User: What surface does this nanobody cover on its target, a bifunctional adenosylcobalamin biosynthesis protein from Pseudomonadota?

Target: MKELILGGARSGKSAHAQRRAAASGLPVTVIVTGTAGDAEMAERIAHHRAARPVHWRVVEAPLELAAALRAHAAPGRCLIVDCLTLWLMNVIDGDFEAERRALLEALPGLPGEVLFVANEIGLGIVPLGAETRRFRDEAGRLNQDLAAACERVTFVAAGLPLVLKG

Starting nanobody: EVQLVESGGGLVQPGGSLRLSCAASGFNLILRIMSWVRQAPGKGLEWVSYISQLEGSTNYADSVKGRFTISRDNSKNTLYLQMNSLRAEDTASYYCARKNVYRRRFDVWGQGTLVTVSS

Structure prediction before any mutation:
Amino acid sequence: MKELILGGARSGKSAHAQRRAAASGLPVTVIVTGTAGDAEMAERIAHHRAARPVHWRVVEAPLELAAALRAHAAPGRCLIVDCLTLWLMNVIDGDFEAERRALLEALPGLPGEVLFVANEIGLGIVPLGAETRRFRDEAGRLNQDLAAACERVTFVAAGLPLVLKG
Amino acid sequence: EVQLVESGGGLVQPGGSLRLSCAASGFNLILRIMSWVRQAPGKGLEWVSYISQLEGSTNYADSVKGRFTISRDNSKNTLYLQMNSLRAEDTASYYCARKNVYRRRFDVWGQGTLVTVSS
């Protein structure tokens, strides 16, 4: 089962995803897309895991998200992707259409439970020209594509979930 | 045009404080990993700190932890480095830099601002 969890900055969306994953009783892997991709920064991401259960595996995938999903999704396991919005920021200067296509093509075949976290970012961004507008538009499109592919869609505001689909 | 302009450097005594600013134009700081990098006289570049996209997670080099604080004012599109308890070894030119995650390099640099810590 795939679920998309949306919310603004400080909405509680990641905490909600973690609570859903913990409630599953399944082994959990968190795919993190933020921050840097070198060894020093990977170690520092691990140190910032204090809010997550210590036994959850953390995998860094700032660029190749589809490959990480295929490698780590399994029957009887739960994945959290935290988050799609940061992933988009990382790949938007490259061949984003190819990266989006690869992600969407991977989704139908994924086994197990998969939770995608995404920011509702259009409300919190100060417009600074074409780059900001392109990012806002592509984030909106990506969220719609993921919502269509996921069985469940939840919006989190003020720590409270609202189920939009499923 | 994408540009970064640092300011706030100067001469300060050991134990003193300075706040560096980096004004960004042509792009939105909240969408990018932003870093402070320094170069002491006659030495190579040393990474100092970063602030991540969106929620702004921060990290620091061990040499400055507890003394320096990176922050961002999104309404002014300005990055800051608050430097406290300055030491002689903090003497350097300080640069703000924008990380390009896809290209795995810093793709925009400021001109730098000199910080001198001496008695």
């Amino acid at each position: 089962m795939k679920e998309l969890i949306l919310g603004g900055a400080r909405s509680g969306k990641s905490a909600h995803a973690q609570r859903r994953a913990a409630a599953s009783g399944l082994p959990v892997t968190v795919i993190v897309t933020g921050t840097a991709g070198d060894a020093e920064m990977a170690e520092r991401i691990a140190h910032h895991r204090a809010a997550r259960p210590v036994h959850w595996r953390v995998v860094e995938a700032p660029l190749e998200l589809a490959a990480a999903l295929r490698a780590h999704a399994a029957p009887g396991r739960c994945l959290i992707v935290d988050c799609l919005t940061l992933w988009l920021m990382n790949v938007i200067d490259g061949d984003f259409e190819a990266e989006r296509r690869a992600l969407l093509e991977a989704l139908p075949g994924l086994p197990g439970e998969v939770l995608f976290v995404a920011n509702e970012i259009g409300l919190g961004i100060v417009p600074l020209g074409a780059e900001t507008r392109r990012f806002r538009d592509e984030a909106g499109r990506l969220n719609q594509d993921l919502a269509a592919a996921c069985e469940r869609v939840t919006f989190v505001a003020a720590g409270l979930p609202l189920v939009l689909k499923g | 045009e994408v540009q970064l302009v640092e300011s706030g450097g100067g001469l300060v005594q050991p134990g003193g404080s300075l706040r560096l600013s980096c004004a960004a134009s042509g792009f939105n700081l909240i969408l990018r990993i932003m870093s402070w990098v320094r170069q002491a006289p006659g030495k190579g570049l040393e990474w100092v700190s970063y602030i991540s996209q969106l929620e702004g997670s921060t990290n620091y080099a061990d040499s400055v932890k507890g003394r320096f604080t990176i922050s961002r004012d999104n309404s002014k599109n300005t990055l800051y480095l608050q430097m406290n308890s300055l030491r002689a070894e903090d003497t350097a030119s300080y640069y703000c830099a924008r990380k390009n995650v896809y290209r795995r390099r810093f793709d925009v640099w400021g001109q730098g601002t000199l910080v001198t810590v001496s008695s």

Model: It covers a patch of helices and loops, where the target's greasy M41, L86, M89 and F135 lie among polar N90, D93 and E131. Numbering runs sequentially along each chain, without an antibody scheme. All structures here are computed, and every verdict on binding is a prediction from a model, not a measurement.

User: Take R32Y, S57I and Y102W. In CDR1, R32 forms salt bridges with target D93 and E131. S57 in CDR2 has no steady partner, and Y102 in CDR3 rests on target G94.

Model: Predicted binding is stronger, so this variant becomes the reference. The pose shifts. Y32 hydrogen-bonds to both acids, I57 grazes target H48, and W102 spreads over target V91, G94, D95 and E99. The larger ring plausibly buries more surface, though the three mutations share the credit.

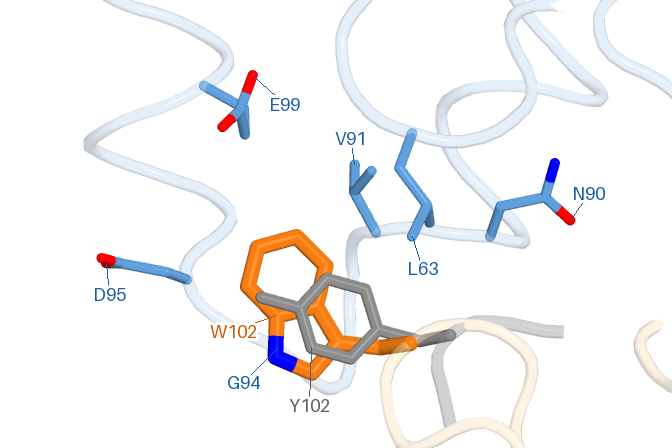
Y102W beside target V91, G94, D95 and E99, with the old side chain gray, the new one orange and target residues blue. Dashes in these pictures mark polar contacts in a single prediction; only those that persist from model to model count as bonds in the text.

User: What about N28A, Y50L and N59F? N28 touches target L128 and hydrogen-bonds to the V126 backbone. In CDR2, Y50 lies against target M41, while N59 has no lasting contact.

Model: The modelled interface improves, and all three carry forward into the reference. The A28 backbone bonds to target T132, L50 meets A36, and binder F27 gains a backbone bond with L128. F59 covers target A36, M41, R44 and I45, suggesting that a hydrophobic ring suits this largely helical patch.

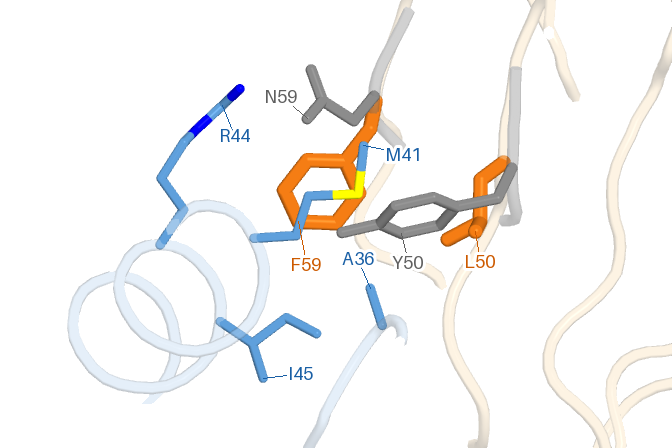
N59F and Y50L with target A36, M41, R44 and I45.

User: And L31G, L50F and R104E? L31 nestles against target M89, T132 and F135, L50 touches A36, and R104 in CDR3 brushes L63.

Model: This is predicted to be severely damaging, with no reliable pose emerging. Glycine would strip a side chain from a greasy patch, but the added bulk at 50 or reversed charge at 104 could also be responsible.

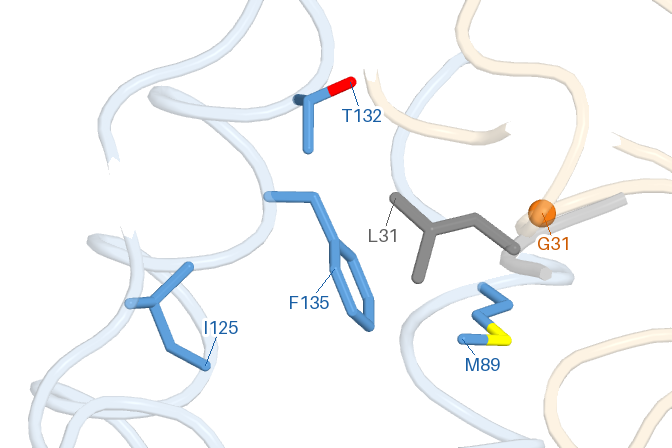
L31G with target M89, I125, T132 and F135.

User: How do I57S, V101Y and W102Y fare? In the reference, I57 contacts target I45 and H48, V101 contacts T35 and N90, and W102 spans L63, V91, G94, D95 and E99.

Model: Predicted binding is much weaker. S57 has no steady partner and Y102 keeps only target G94, although Y101 reaches G37, P62, L63 and N90. Binder Y32 also loses its bond to target D93. Shrinking 57 and 102 probably costs more than the new tyrosine at 101 supplies.

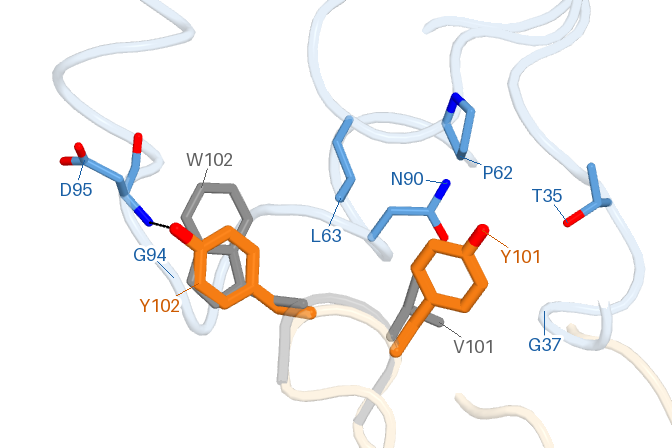
W102Y and V101Y near target G37, P62, L63, N90 and G94.

User: Consider Y32F, I33V and L54A. Y32 bonds to target D93 and E131, neighbouring I33 leans on T35, and L54 in CDR2 sits against L86 and M89.

Model: The modelled interface deteriorates sharply. F32 rests on target M89 but lacks the hydroxyl for bonding to the acids, while V33 and A54 scarcely reach T35 and L86. Binder N100 gains a bond to D93, apparently too little to offset the combined trimming.

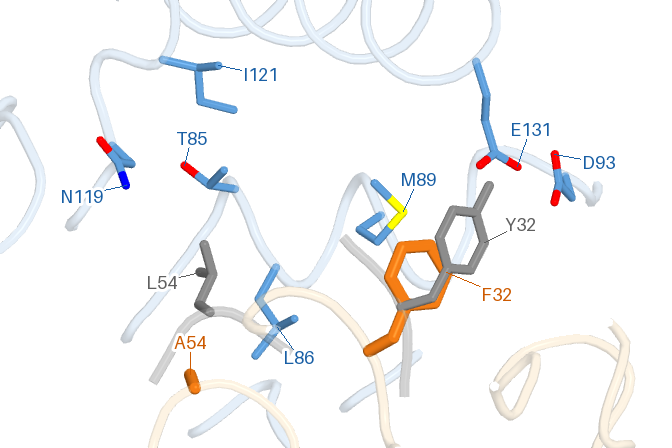
L54A and Y32F near target L86, M89, D93 and E131.

User: What happens with Y32N, N100Y and W102R? Y32 holds the two target acids, N100 in CDR3 skims D93, and W102 covers the stretch from V91 to E99, plus L63.

Model: The predicted damage is large. N32 only grazes target E131, Y100 finds no stable partner, and R102 retains just L63. Arginine forms no salt bridge with target D95 or E99, so that site seems to favor a broad ring over a complementary charge.

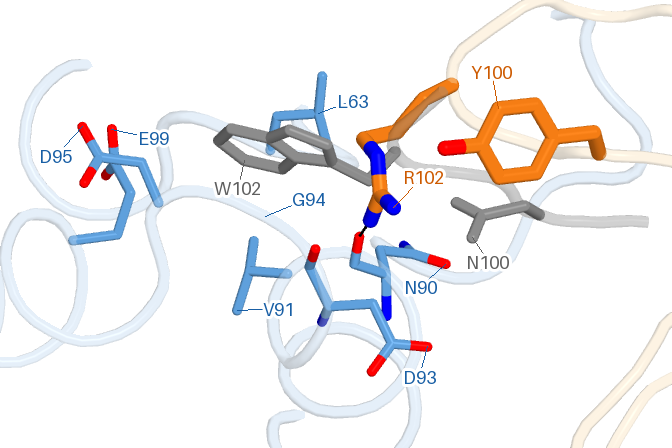
W102R and N100Y near target L63, D93, D95 and E99.

User: Now F27G, R98G and K99R. F27 shares a backbone bond with target L128. In CDR3, R98 pairs with target E131 and K99 bonds to the A36 backbone.

Model: Predicted binding is far weaker, and the model cannot place the nanobody with confidence. Two new glycines might loosen the loops, but no individual mutation can be blamed.

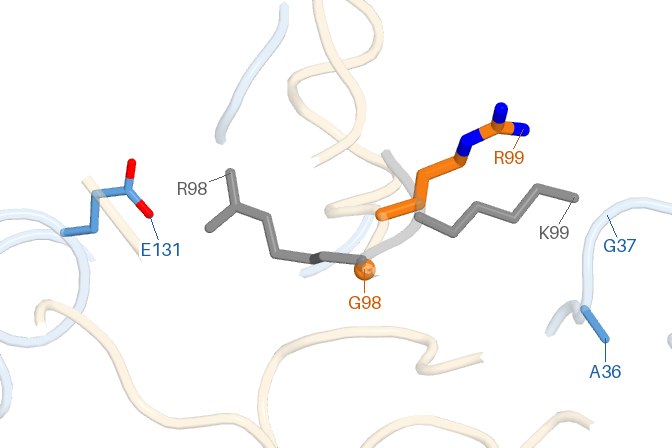
K99R and R98G laid onto the reference pose, with target A36, G37 and E131.

User: What does A28I do alone? A28 bonds through its backbone to target T132.

Model: It is predicted to be very damaging. I28 contacts target L128 and T132, yet binder F27 and N77 lose L128, and Y32 loses its bond to D93. The branched side chain may push CDR1 out of position.

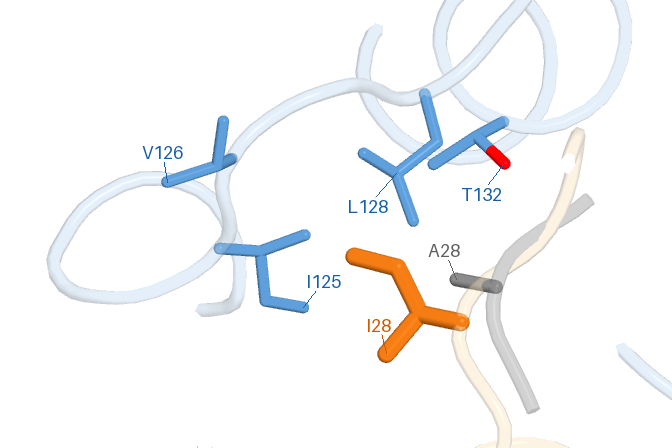
A28I with target I125, V126, L128 and T132.

User: And R98H, at the arginine that forms a salt bridge with target E131?

Model: The modelled interface deteriorates badly, leaving no dependable pose. Histidine is shorter, stiffer and mostly neutral, so it may fit poorly at the base of CDR3. Without a pose, the cause stays uncertain.

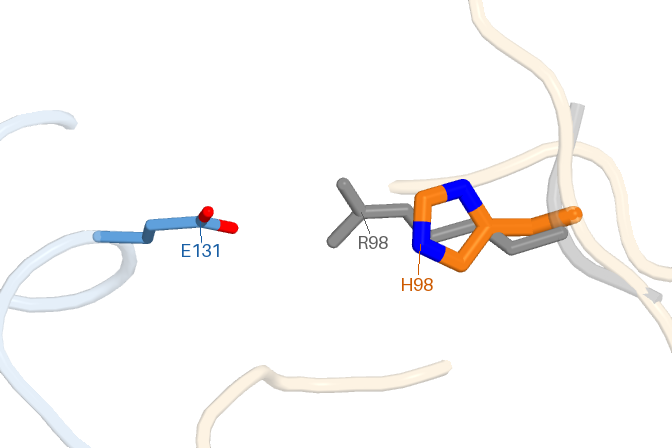
R98H laid onto the reference pose, beside target E131.

User: What about L54R, where leucine lies against target L86 and M89?

Model: Predicted binding becomes much weaker. R54 gains a salt bridge with target D82 and keeps L86, but gives up M89. Elsewhere, binder A28 and N77 lose their target contacts. Fitting a long, charged side chain into this greasy site probably costs more than the bridge returns.

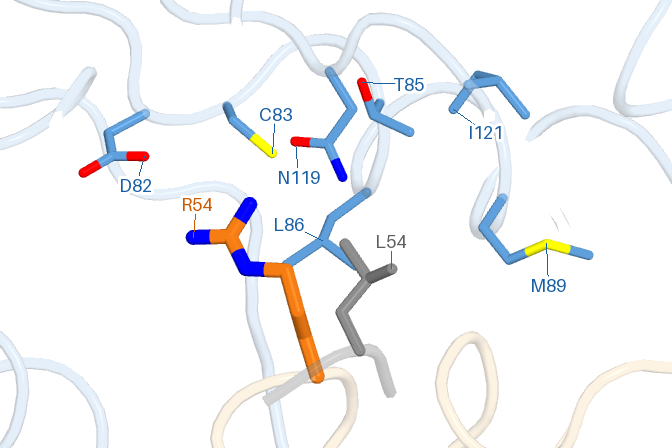
L54R with target D82, L86 and M89.

User: Take L31Y, F59W and W102V. L31 touches target M89, T132 and F135, F59 covers A36, M41, R44 and I45, and W102 lies across the region around G94.

Model: Together they are predicted to be highly damaging, and no trustworthy pose results. Three well-packed side chains change size at once, so either crowding or lost coverage could explain it.

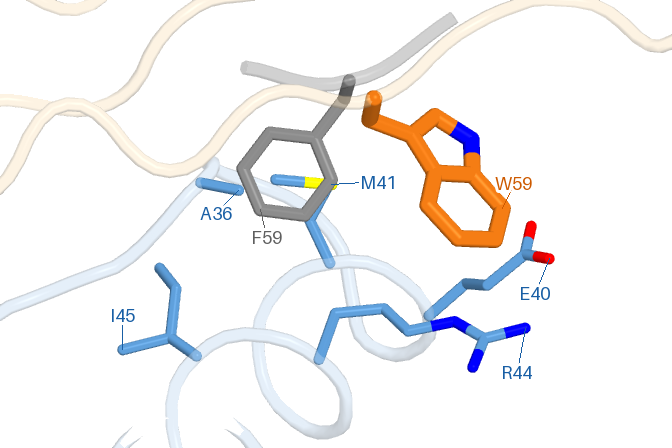
F59W with target A36, M41, R44 and I45.

User: How about A28L, L50Y and R104Y? A28 has its backbone bond to target T132, L50 rests on A36, and R104 lightly touches L63.

Model: Predicted binding is weaker. L28 contacts target I125, L128 and T132, Y104 settles on L63, and Y50 merely brushes A36 and M41. Meanwhile binder F27 loses L128, E55 its salt bridge with R49, and I57 its contact with I45. As with isoleucine, bulk at 28 may displace neighbours.

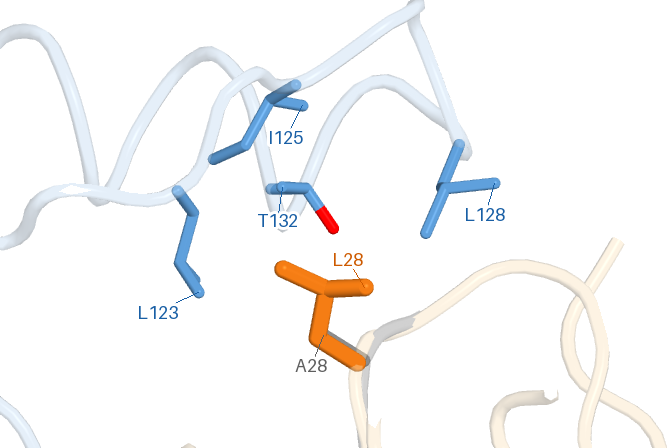
A28L with target L123, I125, L128 and T132.

User: Next are L54Q, R98K and R103Y. L54 contacts target L86 and M89, R98 pairs with E131, and R103 in CDR3 just reaches D93.

Model: The combination is predicted to be advantageous and becomes the reference. Q54 keeps target M89 and hydrogen-bonds to N119, K98 has no steady partner, and Y103 still only grazes D93. Binder Y32 now packs against D93 but loses E131, S52 meets I45, and the F27 and A28 backbone bonds disappear. These contacts do not readily explain the gain, but they show that the salt bridge from 98 is dispensable here.

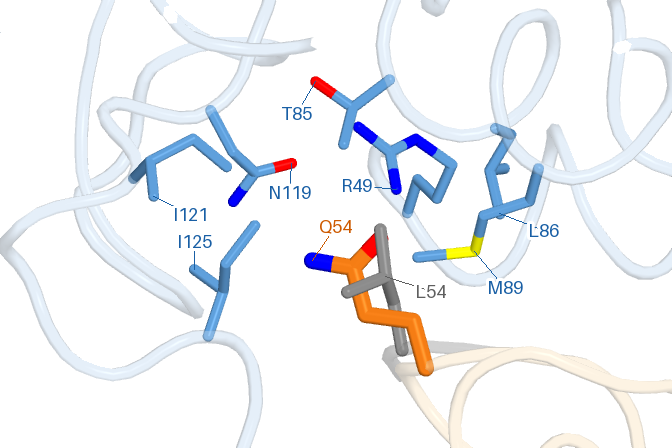
L54Q with target L86, M89 and N119.

User: What of G26K, I30L and F59Y? In CDR1, G26 skims target E131 and I30 rests on V126. F59 still covers A36, M41, R44 and I45.

Model: The modelled interface deteriorates greatly. K26 only brushes target L128 and G129, L30 loses its hold, and Y59 keeps just A36. Even conservative swaps seem able to spoil the fit, perhaps through altered branching at 30 or the added hydroxyl at 59.

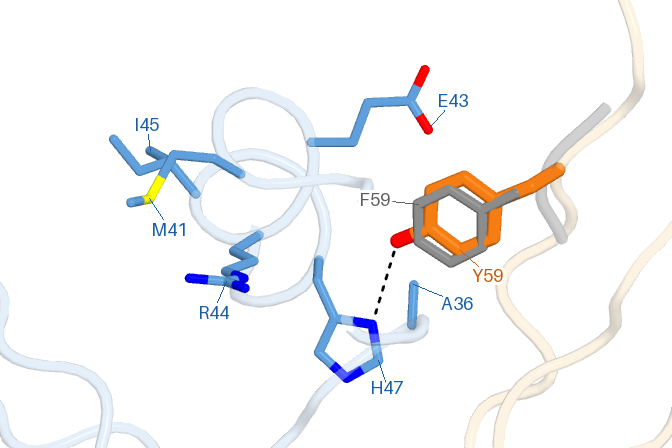
F59Y with target A36, M41, R44 and I45.

User: And Q54L alone? Q54 touches target M89 and bonds to N119.

Model: Predicted binding is stronger, making this the reference. L54 nestles among target L86, M89 and I125, so hydrophobic packing appears to be worth more than the hydrogen bond. The earlier gain therefore probably comes from R98K, R103Y or both.

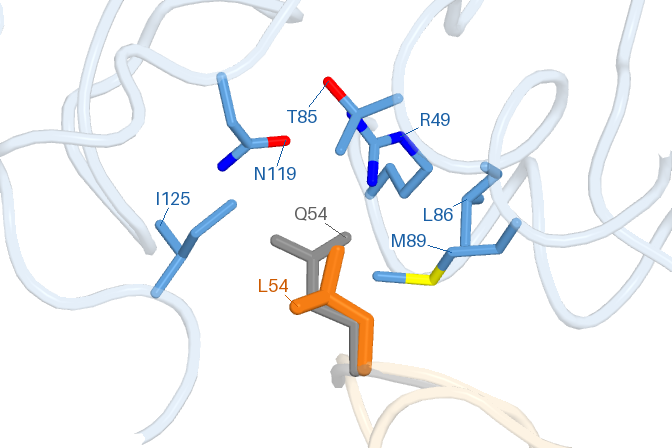
Q54L with target L86, M89, N119 and I125.

User: Which design is best overall, and what does this target want?

Model: That last variant is best, with a confidently modelled interface and far stronger predicted binding than the start. It carries N28A, R32Y, Y50L, S57I, N59F, R98K, Y102W and R103Y.

Final nanobody: EVQLVESGGGLVQPGGSLRLSCAASGFALILYIMSWVRQAPGKGLEWVSLISQLEGITFYADSVKGRFTISRDNSKNTLYLQMNSLRAEDTASYYCAKKNVWYRRFDVWGQGTLVTVSS

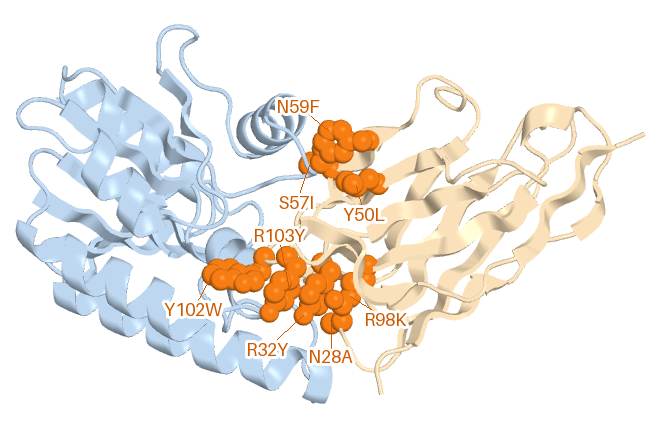
The final complex, with the target pale blue, the binder pale orange and side chains that differ from the start as orange spheres.

The predictions favor leucines at binder 31 and 54 for the greasy patch around target M89, phenylalanine at 59 over M41, R44 and I45, and tryptophan at 102 across V91, G94, D95 and E99. Binder I30, I33, L50, I57 and V101 add aliphatic packing. Polar anchors join binder Y32 to target D93, Q53 to N90, E55 to R49 and the T58 backbone to R44.

Single mutations support leucine at 54 and argue against arginine there, isoleucine at 28 and histidine at 98. Evidence from combined mutations is less certain, but it favors keeping 28 small, retaining tyrosine at 32, and avoiding smaller side chains at 31, 57 and 102 or larger ones at 50 and 59.